# Substitutions in a minibinder against a HipA N-terminal subdomain protein

The target was a HipA N-terminal subdomain 1 domain-containing protein from Gammaproteobacteria, possibly just one domain of it. Its site spanned an N-terminal helix, several strands and nearby loops, and the binder was an 83-residue design with one strand and three helices.

Target sequence: MKGKYTKIIYEFCQKEGIDIPIGFGRNSASHLVVIRYDLERPKLIAKTFFKKEDLHYYISTYLMDLPRNGDGLIPAKVVDFKENLSYQVLESGALVLL

Starting binder: GEELSLEMELSPPPGRDPARVSRVLRRIARAILRTAREEGDNSEEPILLIFALAQFAEELDPDGSQEEINELRNAAQEMRRQQ

Folding the sequences together gives this model.
Amino acid sequence: MKGKYTKIIYEFCQKEGIDIPIGFGRNSASHLVVIRYDLERPKLIAKTFFKKEDLHYYISTYLMDLPRNGDGLIPAKVVDFKENLSYQVLESGALVLL
Amino acid sequence: GEELSLEMELSPPPGRDPARVSRVLRRIARAILRTAREEGDNSEEPILLIFALAQFAEELDPDGSQEEINELRNAAQEMRRQQ
Repeated sequence: MKGKYTKIIYEFCQKEGIDIPIGFGRNSASHLVVIRYDLERPKLIAKTFFKKEDLHYYISTYLMDLPRNGDGLIPAKVVDFKENLSYQVLESGALVLL
Repeated sequence: GEELSLEMELSPPPGRDPARVSRVLRRIARAILRTAREEGDNSEEPILLIFALAQFAEELDPDGSQEEINELRNAAQEMRRQQ
């Protein structure tokens, strides 16, 4: 059974006609990857990681294959929830503070 | 390890108002925050949901209220400090 917080999300989204598929694991995460495609129908994805190694693997494999923005940038940001900092993902896989 | 994944598809047919969607996401985050505060709940679930919703709201409407987004982020961080 989904918890009370996901019920709140579902009820608001249903009322407003917004689709938000939600899943979660049981461990805390330190990072969030947001993906925005430069398309008529952008898709925002938040994916969290417990270990920085898993984040770097995700960057080097999945994010490197994304179509690029008009500026040549990968359409993804990394958010560090502990430091409240955001990073742009470069073509090299490196992170640059925003 | 398991991971929390939140995925939103926010590309309805052209002409949809992303600012309206952003406002809805911020209202949801505030409702979660209020519920968590009323129950003294500082667990990871409401914390991560508030962070993710605030991030999505900012991405949808970057010219919208940064003050509200920052308030939500700060509240989630305060909840984490209380763990």

All structures and effects here came from computer prediction, and none was confirmed by experiment. Each mutant was built from, and compared with, the best design so far, called the working design.

## P18D

Carrying P18D, the binder was predicted to bind more readily. Pro18, in its first helix, had made no steady contact, whereas Asp grazed target Arg36, plausibly adding some charge attraction. Binder Glu9 and Leu49 also gained packing on target Pro21 and Ile22, respectively. The substitution was kept.

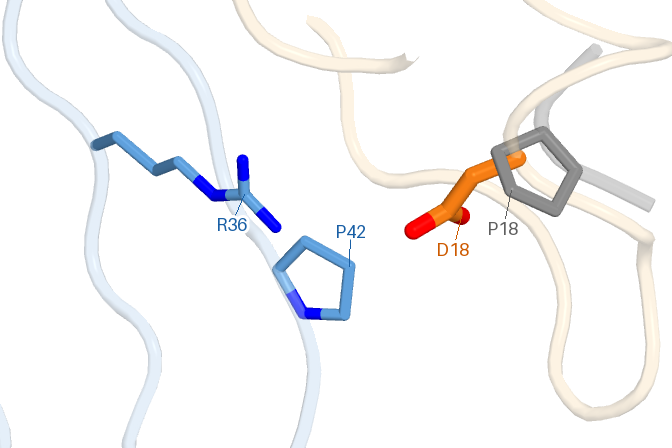
P18D near target Arg36 and Pro42, with the old side chain gray, the new one orange and target residues blue. Here and below, any dashes link polar atoms that lie close in one sampled model; the description keeps to bonds found in a majority of the models.

## S11T

After S11T, the predicted affinity was higher. Ser and Thr in this binder loop both only brushed target Asp19, Pro42 and Lys43, and contacts with target Arg41 were lost, so the contacts did not explain the gain. Thr11 was carried forward.

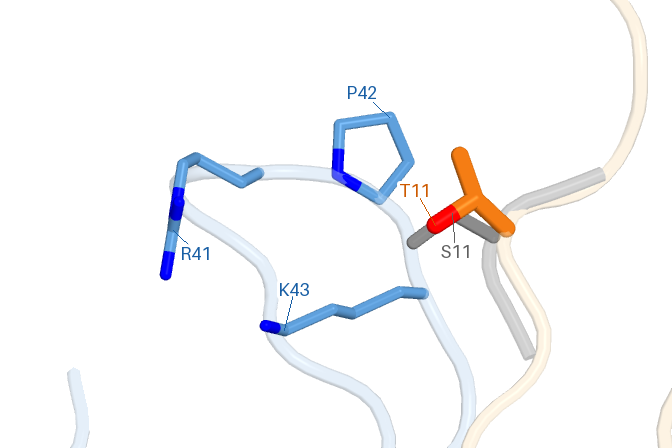
S11T beside target Arg41, Pro42 and Lys43.

## E9R

E9R yielded a looser binder in the model. Arg kept this strand position's backbone hydrogen bond to target Pro21, but lost Glu's packing on that residue and its salt bridge to target Lys43. Binder Arg20 also lost a hydrogen bond to the backbone of target Glu16. These losses may have contributed, and Glu9 stayed.

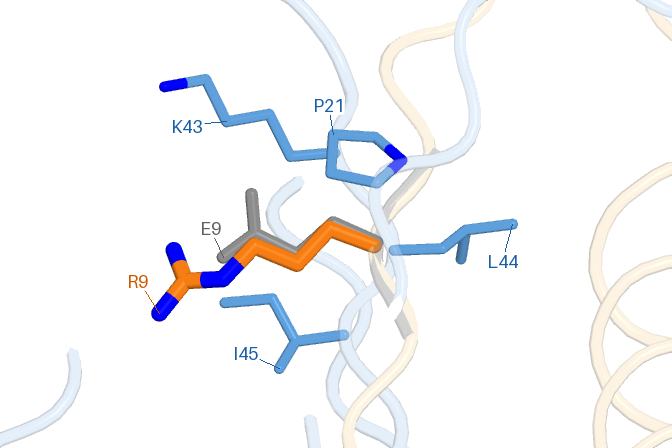
E9R with target Pro21, Lys43 and Ile45.

## M8V

The M8V mutant was predicted to be much weaker than the working design. Met8, on the binder strand, had packed against target Ile20 and Ile22. Val kept the Ile22 contact and the backbone bond to target Ala46 but no longer reached Ile20, suggesting that it filled this hydrophobic patch poorly. It was dropped.

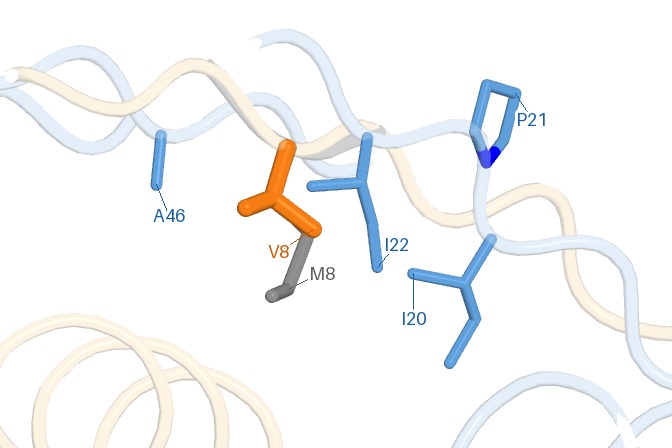
M8V with target Ile20, Ile22 and Ala46.

## E3D and D41W

The mutant with E3D and D41W was expected to bind far less tightly, and the model could not place it reliably. Both positions lay in binder loops: Glu3 had rested on target Asn27, while Asp41 had packed against and hydrogen-bonded to target Tyr5. Bulky Trp could have disrupted that polar contact, but neither substitution was tested alone. Both were discarded.

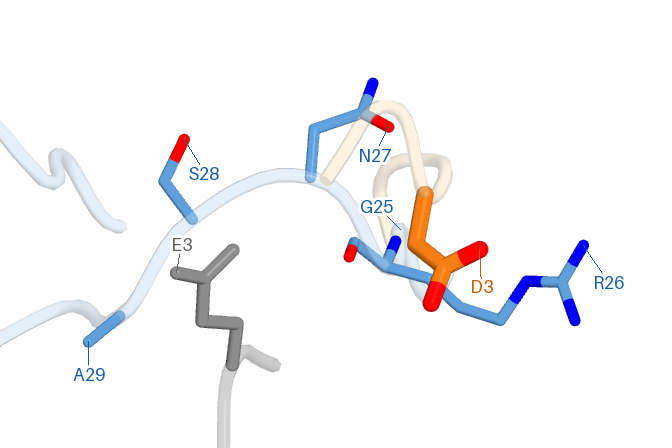
E3D near target Arg26, Asn27 and Ser28, with the mutant laid onto the earlier pose.

## E7R and E59K

With E7R and E59K, predicted binding was much poorer, and the binder shifted position. Glu7 on its strand and Glu59 on its second helix had formed salt bridges with target Lys47 and Lys77, respectively. Arg7 now lay against target Val79 and Phe81, and Lys59 had no stable partner. Charge repulsion was a likely cause, though each reversal's share was unknown. Neither was kept.

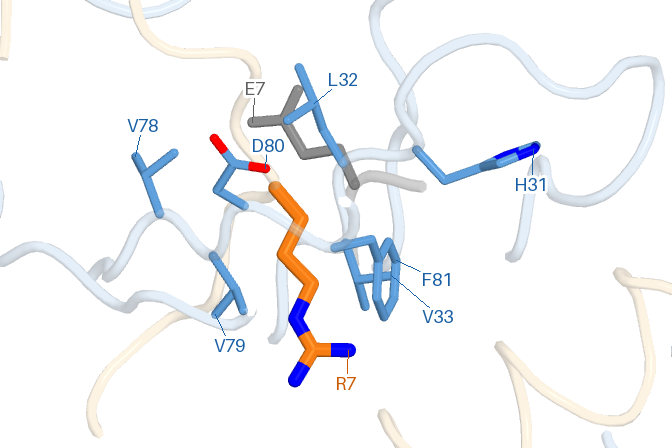
E7R near target Leu32, Val79 and Phe81, with the old binder laid onto the new pose.

## E3P and A52T

Carrying E3P and A52T, the binder was predicted to engage the target more readily. Pro3 touched target Asn27 as Glu had. In the second helix, Ala52 had only skimmed target Ala46, whereas Thr packed on target Leu32. Binder Phe51 gained contacts with target Leu32 and Val79, and binder Ile47 with target Phe81. A stiffer loop or fuller packing might have helped, but the two could not be separated. Both joined the working design.

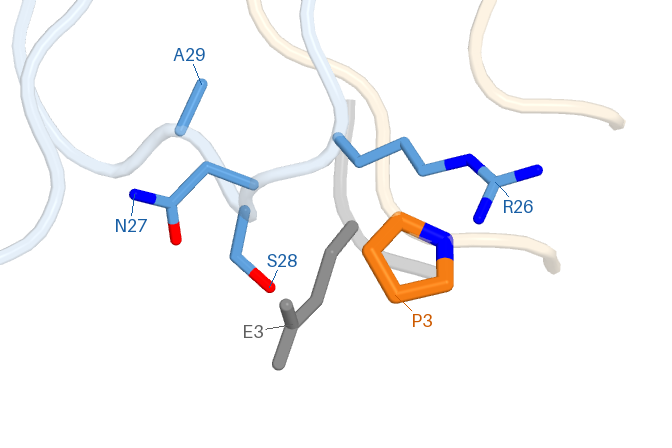
E3P beside target Arg26, Asn27 and Ser28.

## E9R with Pro3 and Thr52 present

After E9R on this background, the predicted affinity was about the same. The salt bridge to target Lys43 disappeared again, while binder Arg16 gained one with target Glu16, possibly compensating. The cost of E9R apparently depended on context. Glu9 was retained.

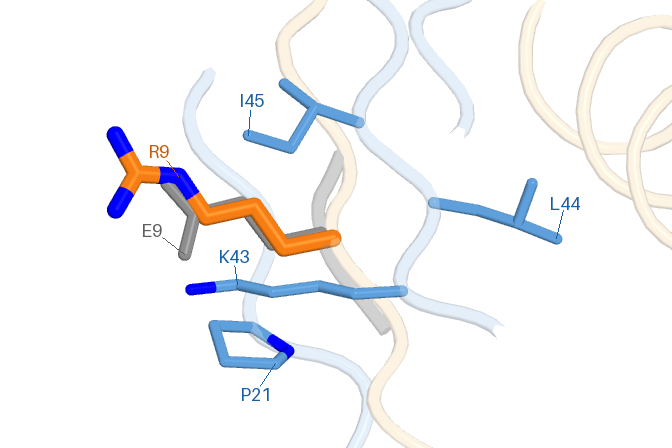
E9R alongside target Pro21, Lys43 and Ile45.

## E9D and A31K

E9D and A31K together yielded a much looser binder in the prediction. Asp9 formed a salt bridge with target Arg41 in place of Lys43 and lost the backbone bond to target Pro21. Lys31, in the first helix, packed on target Ile8 and Phe12, which Ala had hardly touched. Binder Leu4 and Ser5 lost backbone bonds to target Asn27 and Gly25, respectively. Disrupted strand pairing probably mattered, whichever substitution caused it, and both were dropped.

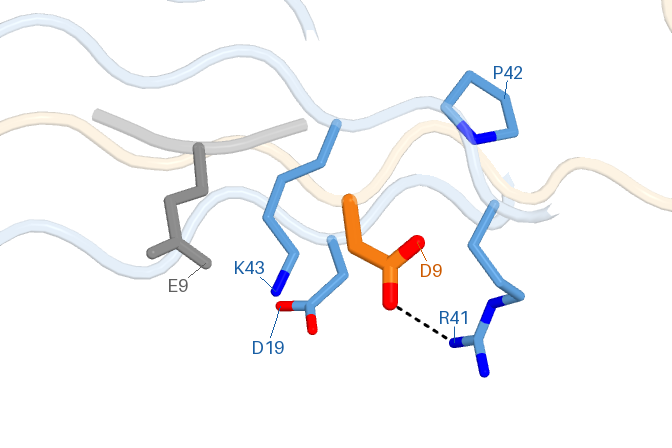
E9D near target Arg41, Pro42 and Lys43, with the old binder laid onto the new pose.

## M8I

The M8I mutant was the weaker predicted binder. Unlike Val, Ile retained contact with both target Ile20 and Ile22, but binder Leu10 and Leu49 lost packing on target Leu44 and Ile22, respectively. Both Val and Ile branch near the backbone, so flexible, unbranched Met probably fitted this space better. Met8 stayed.

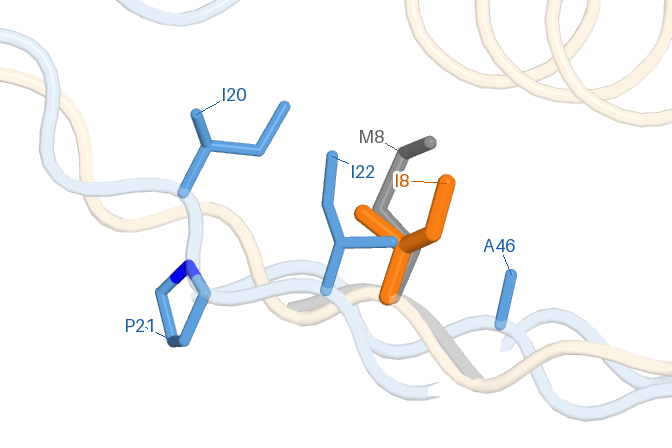
M8I against target Ile20, Ile22 and Ala46.

## S5N

The S5N mutant was expected to bind less tightly than the working design. Asn preserved the strand's backbone bonds to target Gly25 and Asn27 and added hydrogen bonds to target Thr48. However, it lost the bond from Ser's hydroxyl to the Gly25 backbone, which the new contacts apparently did not make up for. Ser5 was retained.

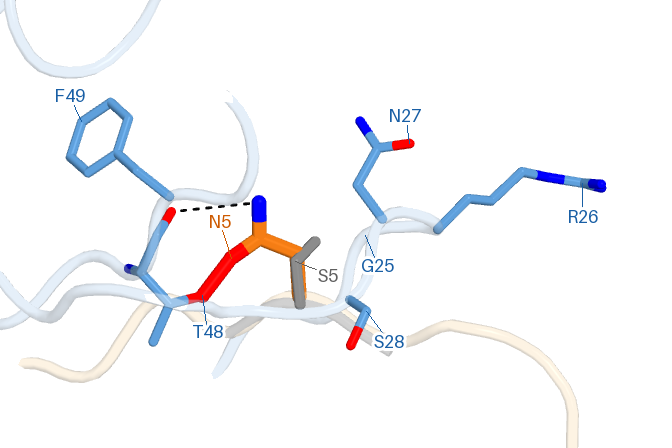
S5N among target Gly25, Asn27 and Thr48.

## Q77L

With Q77L, predicted binding was better. Gln77, in the binder's third helix, had hydrogen-bonded to the backbone of target Phe81 and Lys82. Leu instead packed on target Phe81 and Asn84. Covering an aromatic ring was probably worth more than exposed hydrogen bonds that compete with water. Leu77 was kept, although binder Thr52 lost its contact with target Leu32 and binder Ile47 its contact with Phe81.

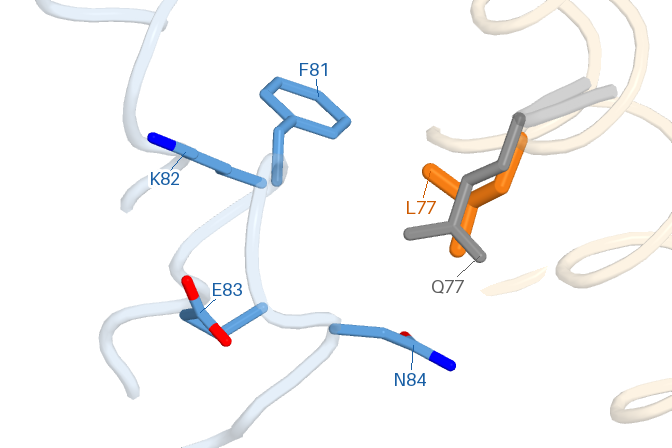
Q77L with target Phe81, Lys82 and Asn84.

## A36P

Carrying A36P, the binder was predicted to bind far less readily, and no reliable complex emerged. Ala36 had packed against target Tyr5 from the binder's first helix. Proline lacks the amide hydrogen needed for helical bonding, so it probably distorted this segment. It was discarded.

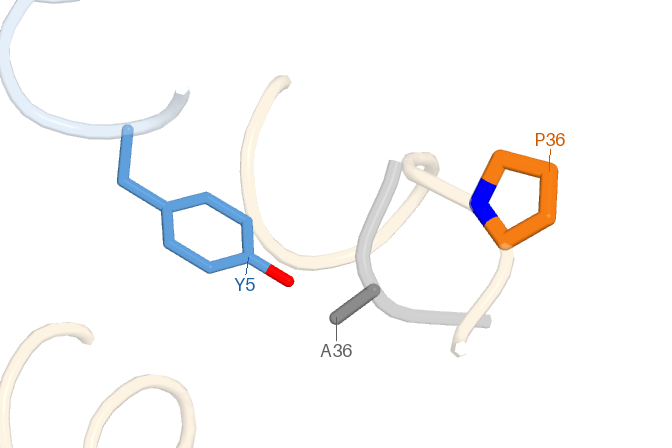
A36P beside target Tyr5, with the mutant laid onto the earlier pose.

## E9K

After E9K, the predicted affinity was essentially unchanged. Lys gave up the salt bridge to target Lys43, but kept the backbone bond and packing with target Pro21 and added contact with target Ile45. As with the repeat of E9R, the bridge appeared dispensable. The working design kept Glu9.

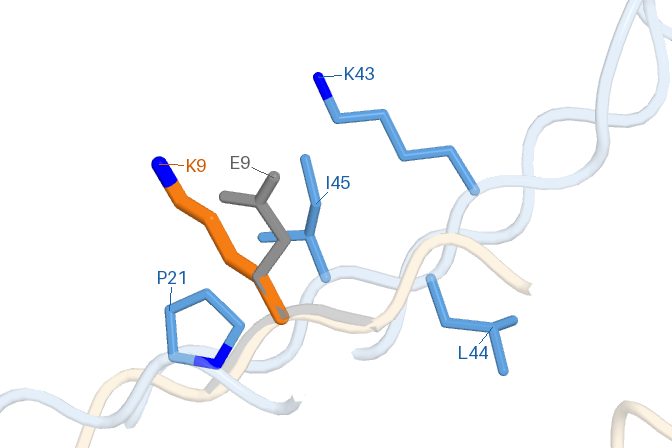
E9K with target Pro21, Lys43 and Ile45.

## E9N and F51L

E9N with F51L yielded a much looser predicted binder. Asn9 lost the bridge to target Lys43 but still paired with target Pro21. In the second helix, Phe51 had spanned target Leu32, Val79 and Phe81, whereas Leu reached only Phe81. Since position 9 had tolerated losing its bridge, the reduced hydrophobic cover was the likelier cause, though it was not isolated. Neither substitution was kept.

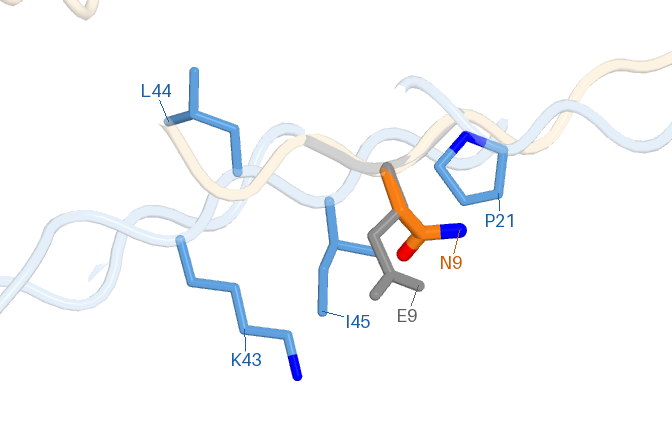
E9N near target Pro21, Lys43 and Ile45.

## L6F

The L6F mutant was modelled as the weaker binder. Leu6, on the strand, had packed against target Phe24, and Phe extended this to target Ile22 and Thr48. However, binder Leu4 lost its Phe24 contact and binder Ser5 its side-chain bond to target Gly25, suggesting that the ring crowded its neighbors. Leu6 stayed.

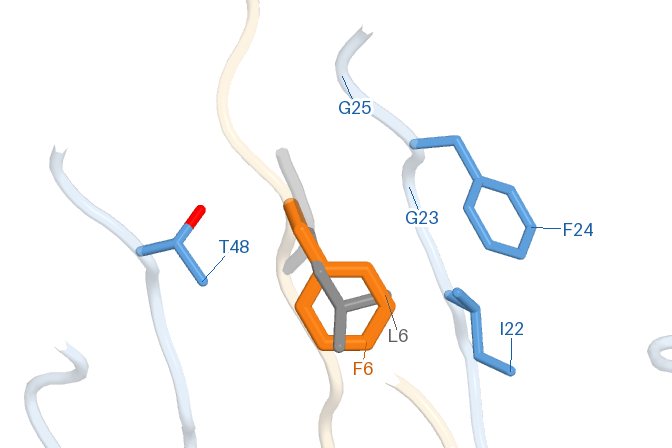
L6F among target Ile22, Phe24 and Thr48.

## S5E

The S5E mutant was expected to bind far less tightly. Like Asn, Glu kept the backbone pairing but lost the side-chain bond to target Gly25, and it gained no salt bridge in return. Binder Val21 and Val24 also lost contact with target Ile18. The position seemed to need a small hydroxyl side chain, and Ser5 remained.

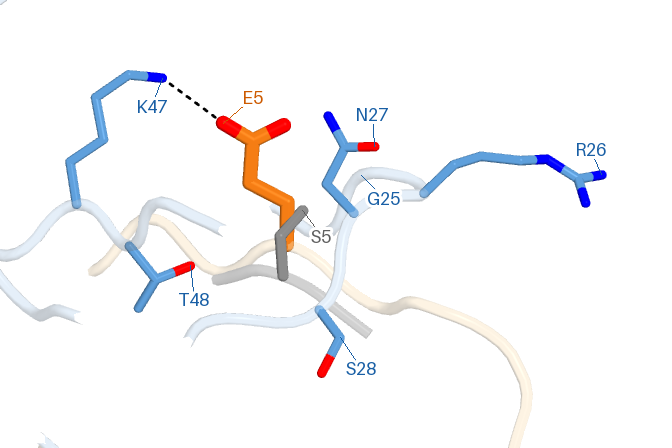
S5E near target Gly25, Asn27 and Thr48.

## The resulting design

The best design was the Q77L mutant, which also carried P18D, S11T, E3P and A52T. It was predicted to bind far better than the start, with a confidently modelled interface in which binder Asp18 formed a salt bridge with target Arg36.

Final binder: GEPLSLEMELTPPPGRDDARVSRVLRRIARAILRTAREEGDNSEEPILLIFTLAQFAEELDPDGSQEEINELRNAALEMRRQQ

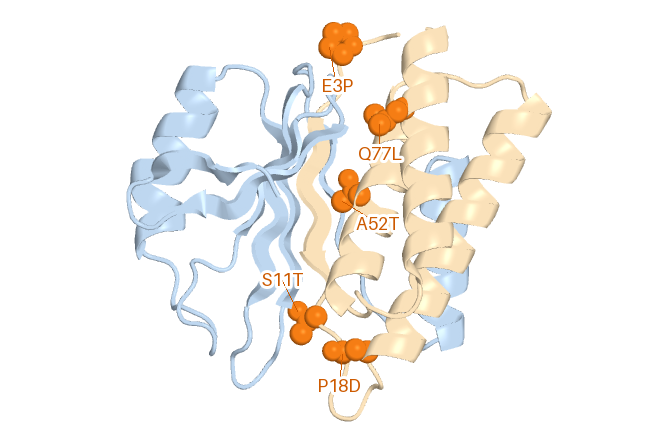
The final complex, with the target pale blue, the binder pale orange and the substituted side chains as orange spheres.

## What the target wanted from a binder

The predictions favored a binder strand paired with target Pro21 to Asn27 on one side and Leu44 to Thr48 on the other. Along that strand, they preferred small, hydrogen-bonding Ser at 5, Leu over Phe at 6, and unbranched Met at 8. Position 9 could accept a long basic side chain, though without benefit.

On the binder helices, the favored models covered target Leu32, Val79 and Phe81 with aromatic Phe51, and added hydrophobic Leu77 against Phe81. Binder Ile28, Ile32, Ala36 and Asp41 lay along the target's N-terminal helix, the last three at Tyr5. Acidic residues at binder positions 7, 18 and 59 met target Lys47, Arg36 and Lys77, respectively, although only position 18 was tested alone.

The predictions argued against proline at 36, Val or Ile at 8, and larger side chains at 5 or 6. Evidence against Trp41, Leu51 and positive charges at 7 and 59 came only from double mutants. Extra contacts at one position were a poor guide when neighboring packing or strand pairing was lost.